Side-chain edits at a modelled nanobody interface with ClpS

A binder at this site has to cover aromatic and aliphatic side chains on a largely helical surface while accommodating the acidic groups among them. The target is the ATP-dependent Clp protease adaptor ClpS from a Bacteroidota bacterium, and the binder is a 114-residue nanobody. All structures and outcomes here are computational predictions, and none comes from an assay.

Target sequence: MNEESGKKELSRQEKGNDDRGWSLILHNDDHHTFDFVIGSLMEVLDHSAEQAEQCAFIAHTKGKCLVKKGHRDALLHQQGELARKGLVVSMKS

Starting nanobody: QVQLVESGGGLVQAGGSLRLSCAASGSTLSDYDPGWYRQAPGKQRELVAAIFRSGRIEYADSVKGRFTLSRDNAKNTVYLQMNSLKPEDTAVYYCNVNFPRGYWGQGTQVTVSS

This is the structural model for those sequences.
Amino acid sequence: MNEESGKKELSRQEKGNDDRGWSLILHNDDHHTFDFVIGSLMEVLDHSAEQAEQCAFIAHTKGKCLVKKGHRDALLHQQGELARKGLVVSMKS
Amino acid sequence: QVQLVESGGGLVQAGGSLRLSCAASGSTLSDYDPGWYRQAPGKQRELVAAIFRSGRIEYADSVKGRFTLSRDNAKNTVYLQMNSLKPEDTAVYYCNVNFPRGYWGQGTQVTVSS
Repeated sequence: MNEESGKKELSRQEKGNDDRGWSLILHNDDHHTFDFVIGSLMEVLDHSAEQAEQCAFIAHTKGKCLVKKGHRDALLHQQGELARKGLVVSMKS
Repeated sequence: QVQLVESGGGLVQAGGSLRLSCAASGSTLSDYDPGWYRQAPGKQRELVAAIFRSGRIEYADSVKGRFTLSRDNAKNTVYLQMNSLKPEDTAVYYCNVNFPRGYWGQGTQVTVSS
């Protein structure tokens, strides 16, 4: 959910877009260990170890895992960081 | 080079139990994320359970509540306790460390008869 304080002003009637946050999706790959994926998620997304472990497990067993919701600009930056580590990540609205 | 030896498979009636073991040599299992996988005839190998370095354990949904993964670091061994076995659990069971490029054991056959 997109939520701002002093610089963002939203009325209740205009908050329809607040529920349209972006999602960052991690895709399974056959090149990285669990340790590498877990460490990358913790470092870039500030996941707890438990969150990162669950996400890595889900991506491996189901093919993909939603790893974060948030603002587009922040997720684009994080997508870039994870991609530079060699992980396959996509964004979805 | 790491060597992994699976054991404990066999034929069991539905509702029965088996305990699988994965003994490692040439490496310390606590330095990895060991996991159990299974492959039924004609199907792809699937992850069943894994122990992470944190000590946390995750299970595939199909086995939660029935299978228990544990580790004995003194014996450098990982165990999979399988209870309430179903015919759908029939497969060759493998342990692996350092997936996806880690060493695979030879596997142990589990057959669950109805």

Residues are numbered sequentially along each chain, without an antibody numbering scheme. Every edit is in the nanobody, and each step is compared with the parent sequence, the best design up to that point.

The first step is S54D, in CDR2, where the serine hydrogen-bonds to target E53. The edit is disfavored by the calculation, and the variant cannot be placed reliably on the target. A likely reason is that a hydroxyl donor gives way to a carboxylate, which would repel the glutamate.

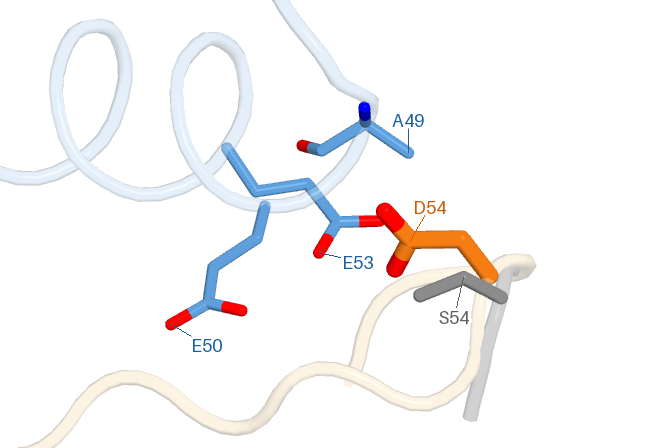
S54D laid onto the parent pose near target A49, E50 and E53, with the old side chain gray, the new one orange and target residues blue. In every panel, a dashed line is a polar contact in that particular model; the text follows the consensus of the predictions, so the two can differ.

S54K replaces the same hydrogen-bonding serine with a long, basic side chain. The calculation disfavors it, again without a dependable binding pose. Since neither charge suits the position, small size and a short hydrogen bond may matter more than charge complementarity.

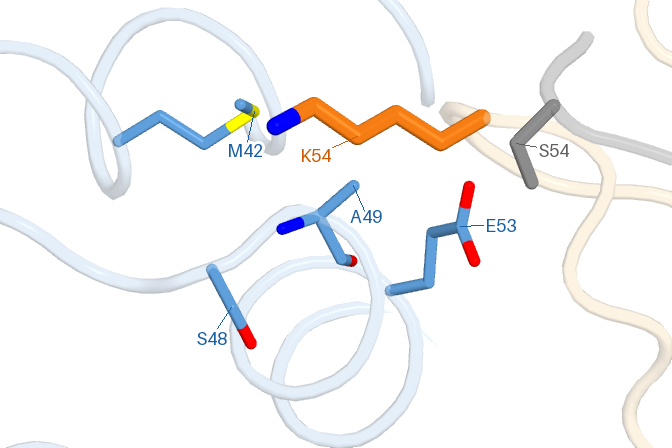
S54K laid onto the parent pose near target M42, S48, A49 and E53.

R56L, also in CDR2, removes an arginine that lies against target E50 and E53 and forms salt bridges with both. It is strongly favored by the calculation and enters the parent sequence. The leucine rests on target E50, E53 and Q54, while new hydrogen bonds link the backbone of binder S54 to target E53 and binder E58 to target Q54. Exposed salt bridges often yield little net energy, and a compact nonpolar group may cover the carbon stems of these residues while letting the loop seat better.

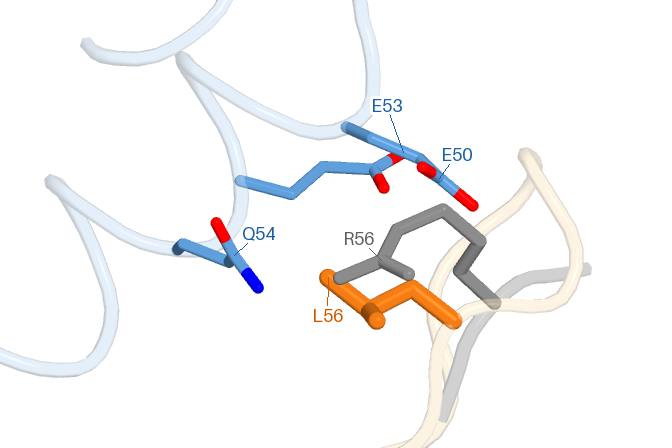
R56L beside target E50, E53 and Q54.

N98M changes a CDR3 asparagine that only grazes target T33. The calculation strongly disfavors the edit, and no trustworthy pose emerges. So slight an original contact does not explain the loss.

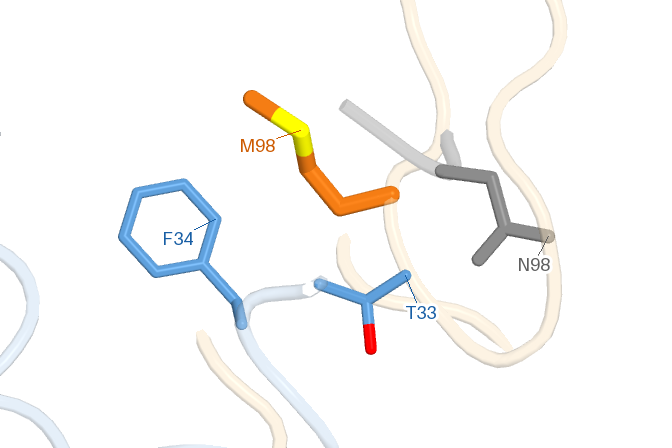
N98M laid onto the parent pose near target T33 and F34.

Further along CDR3, P100V replaces a proline lying against target D30, H31 and H32. This step is disfavored. The valine touches target T33 instead, suggesting that the proline ring helps shape the loop toward the histidines.

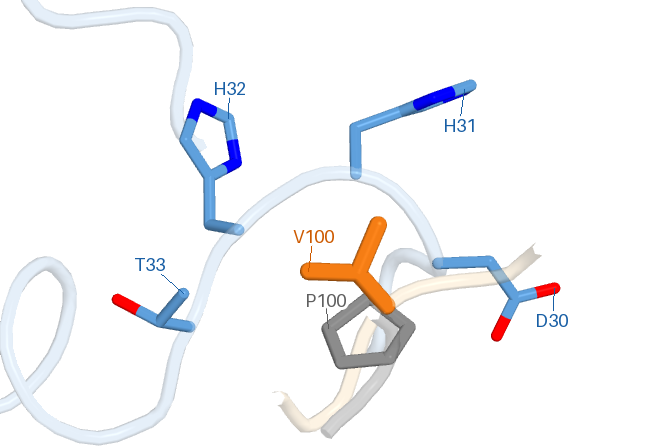
P100V beside target D30, H31, H32 and T33.

L56A shortens the leucine that covers target E50, E53 and Q54. The calculation disfavors it by a wide margin and leaves the docking uncertain. A methyl group probably cannot span this patch, so the leucine appears to contribute more than the mere absence of arginine.

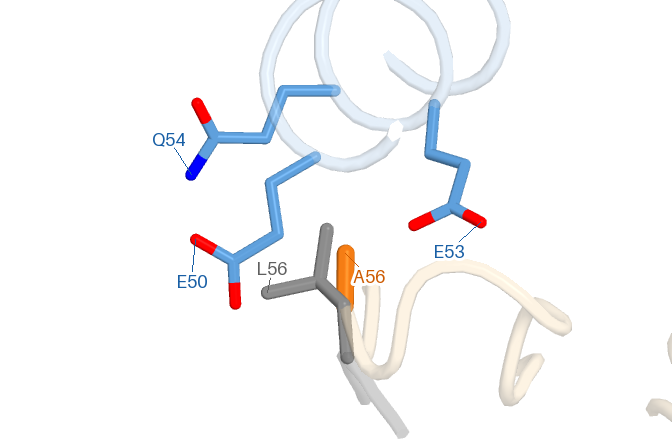
L56A laid onto the parent pose near target E50, E53 and Q54.

R53N exchanges the CDR2 arginine paired with target D35 for a short, neutral amide. It is disfavored by the calculation. The asparagine only brushes target E53, and the lost salt bridge is the likely cost.

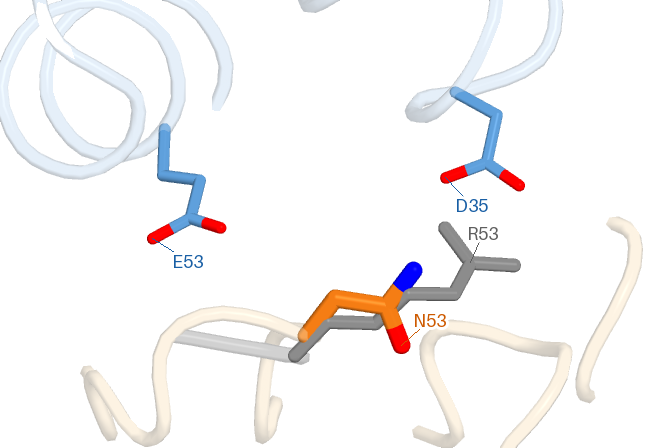
R53N beside target D35 and E53.

F52Y+R53F alters neighboring CDR2 residues: the phenylalanine nestled among target F34, I38, E53 and F57, and the arginine paired with target D35. The pair is strongly disfavored, with no well-defined pose. A hydroxyl in a mostly nonpolar cluster and a missing salt bridge could each be costly, and this step cannot separate them.

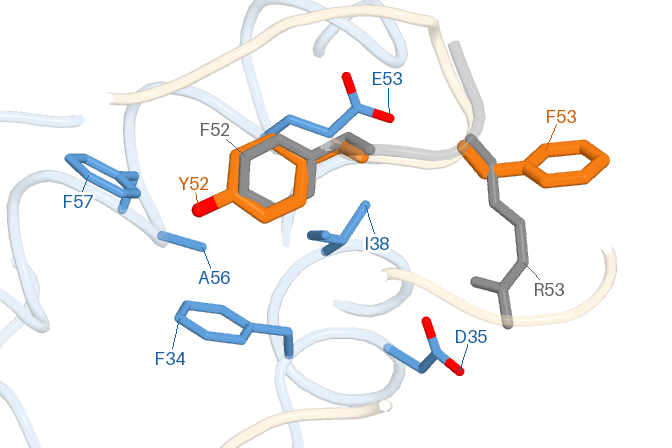
F52Y+R53F laid onto the parent pose near target F34, D35, I38, E53, A56 and F57.

In CDR1, D33Q replaces an aspartate that sits close to the like charge of target D35. The calculation strongly favors the edit, which joins R56L in the parent sequence. The glutamine hydrogen-bonds to target D35, and binder R101 comes to rest on target T33. The gain plausibly comes from turning a repulsion into a hydrogen bond.

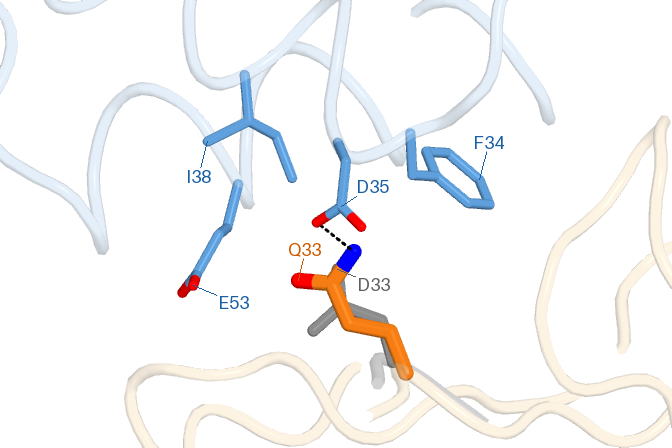
D33Q beside target F34, D35, I38 and E53.

N98L puts a branched, nonpolar side chain in place of the asparagine at the edge of target T33. It is heavily disfavored by the calculation. As with methionine, the variant has no reliable pose, and the contacts offer no clear reason.

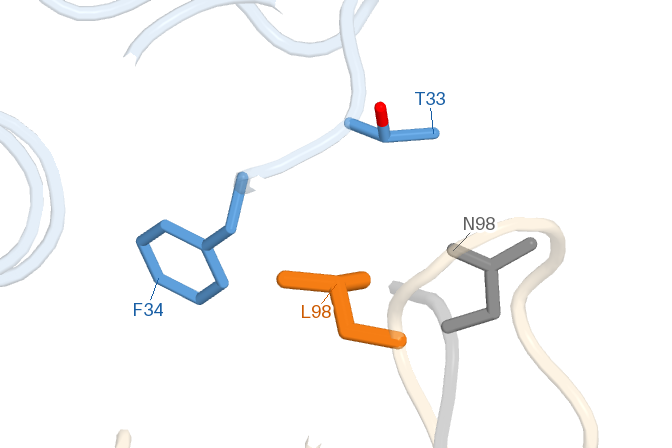
N98L laid onto the parent pose near target T33 and F34.

F99D replaces the CDR3 phenylalanine that leans on target H60. The calculation disfavors this step. The aspartate scarcely reaches target T33, binder P100 leaves target H32 and binder R101 leaves target T33, although binder N98 now meets target F34. The loop seems to shift, giving up more than it gains.

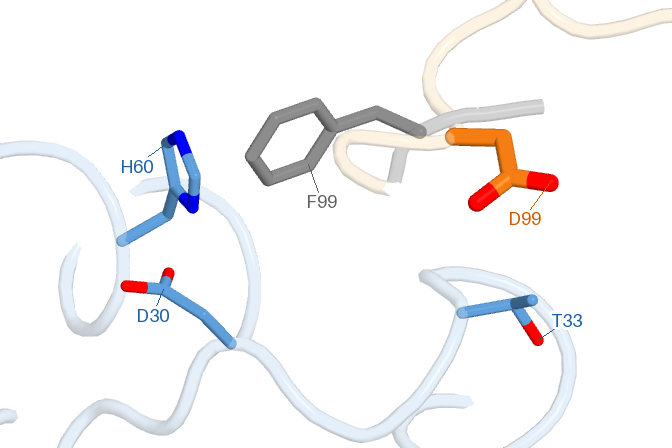
F99D beside target D30, T33 and H60.

N98L+F99D combines the previous two edits, removing the light touch on target T33 and the ring against target H60. Together they are favored by the calculation, and both pass into the parent sequence. Binder L98 lies against target F34, while D99 has no persistent partner on the target. Binder P100 loses target H32 and T33, and binder R101 loses target T33. One reading is that F99D turns position 98 toward target F34, where leucine suits the aromatic ring better than asparagine does. That would explain why the pair helps although each edit alone hurts.

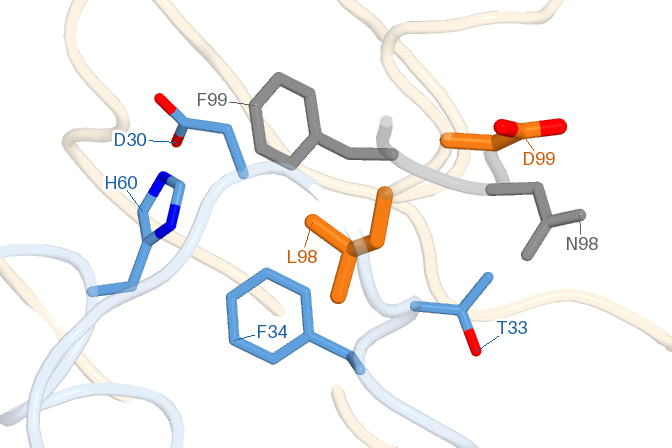
N98L+F99D beside target D30, T33, F34 and H60.

F52Y, now alone, adds a hydroxyl to the ring set among target F34, I38, E53 and F57. The calculation strongly disfavors it and gives no credible pose. The snug, mostly nonpolar surroundings probably offer the hydroxyl neither room nor a well-placed partner.

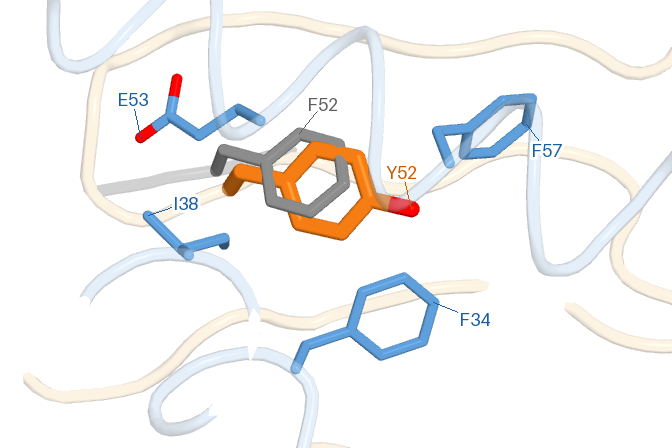
F52Y laid onto the parent pose near target F34, I38, E53 and F57.

F52Y+R53K couples that change to the ring with a lysine in place of the arginine bridging to target D35. This step is strongly disfavored, and its pose is unresolved. Keeping a positive charge does not rescue the tyrosine. Because F52Y alone does similar harm, little can be inferred about the lysine.

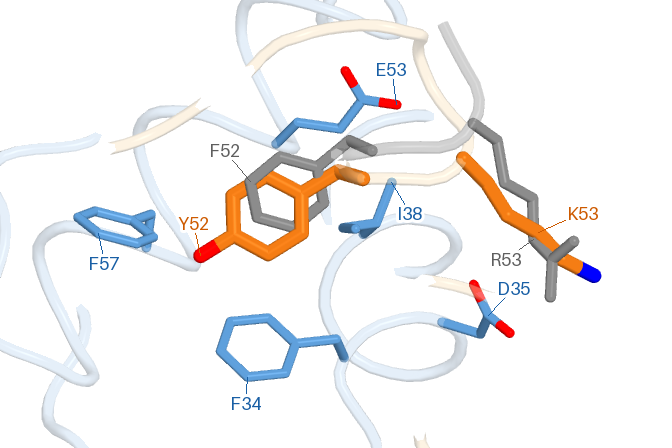
F52Y+R53K laid onto the parent pose near target F34, D35, I38, E53 and F57.

R53S+E58Y removes the arginine paired with target D35 along with the CDR2 glutamate that hydrogen-bonds to target Q54 and lies on target F57. The calculation disfavors the combination by a large margin, finding no dependable placement. The lost salt bridge probably contributes, as with R53N, but the tyrosine's share is unknown.

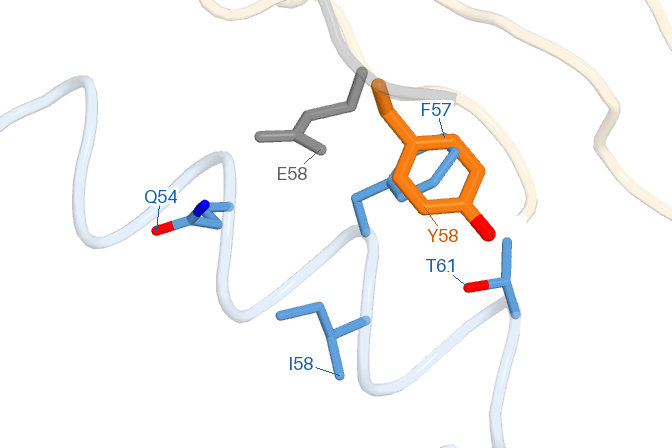
E58Y laid onto the parent pose near target Q54, F57, I58 and T61.

L56D puts a carboxylate where leucine covers target E50, E53 and Q54. It is strongly disfavored by the calculation, and the complex becomes ill-defined. Aspartate would both forfeit the nonpolar contact and face the target's glutamates with a like charge.

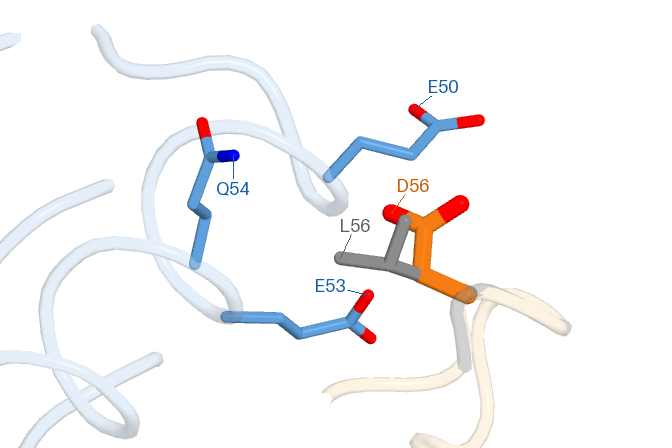
L56D laid onto the parent pose near target E50, E53 and Q54.

L98K replaces the leucine resting on target F34 with lysine. The calculation strongly disfavors the edit, leaving no convincing pose. With D99 present, this position seems to need nonpolar contact, and the nearby target D35 apparently does not offset the cost of bringing a charge there.

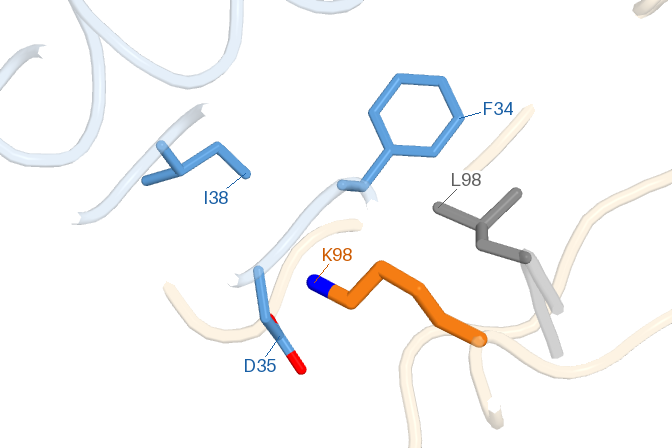
L98K laid onto the parent pose near target F34, D35 and I38.

Q33D+E58N changes the glutamine hydrogen-bonded to target D35 and the glutamate touching target Q54 and F57. The pair is strongly disfavored. Binder D33 sits near the like charges of target D35 and E53, binder N58 keeps target F57 but loses the bond to Q54, and the backbone bond from binder S54 to target E53 disappears. Renewed repulsion fits the earlier D33Q result, though either edit may contribute.

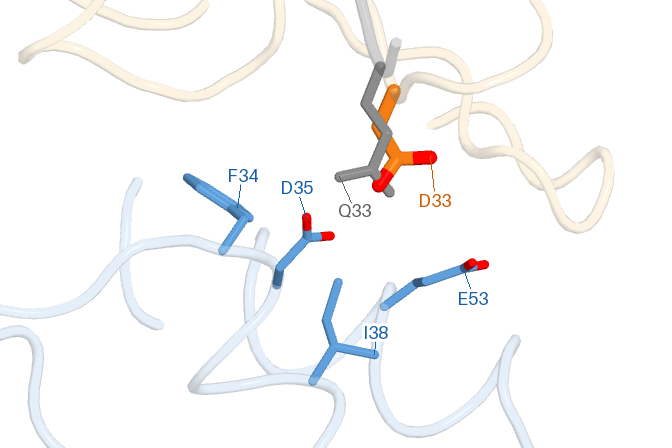
Q33D beside target F34, D35, I38 and E53.

The best design overall carries D33Q+R56L+N98L+F99D. The calculation strongly favors it over the starting nanobody, and its interface is predicted with confidence.

Final nanobody: QVQLVESGGGLVQAGGSLRLSCAASGSTLSDYQPGWYRQAPGKQRELVAAIFRSGLIEYADSVKGRFTLSRDNAKNTVYLQMNSLKPEDTAVYYCNVLDPRGYWGQGTQVTVSS

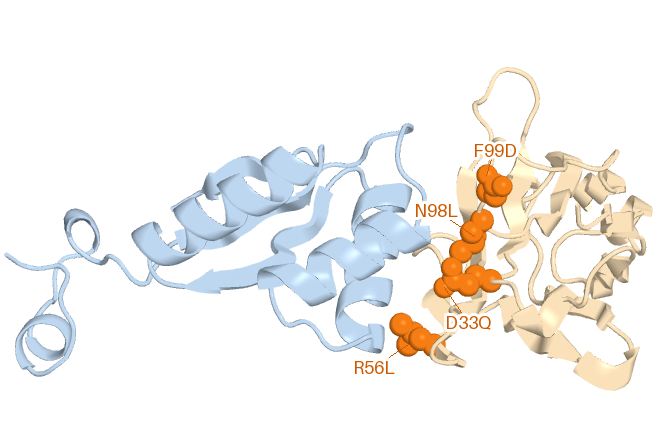
The whole final complex, with the target pale blue, the binder pale orange and the side chains that differ from the start as orange spheres.

The predictions favor a nonpolar core over target F34, I38 and F57, supplied by phenylalanine at binder position 52 and leucine at 98, the latter favored only alongside D99. Binder L47 and A50 also belong to this core, and binder D61 pairs with target K62, but these positions are untested.

Around the core, the predictions favor a neutral hydrogen-bond donor at binder position 33 and arginine at 53 for target D35, a small hydroxyl at 54 for target E53, and a medium-sized nonpolar side chain at 56 across target E50, E53 and Q54. Binder E58 adds a hydrogen bond to target Q54, though it is never edited alone. The modelled choices to avoid are acids at binder positions 33, 54 and 56, lysine at 54 or 98, tyrosine at 52 and alanine at 56. Acidic as this surface is, a positive charge is not always its preferred partner, and neighboring CDR3 edits are best judged together.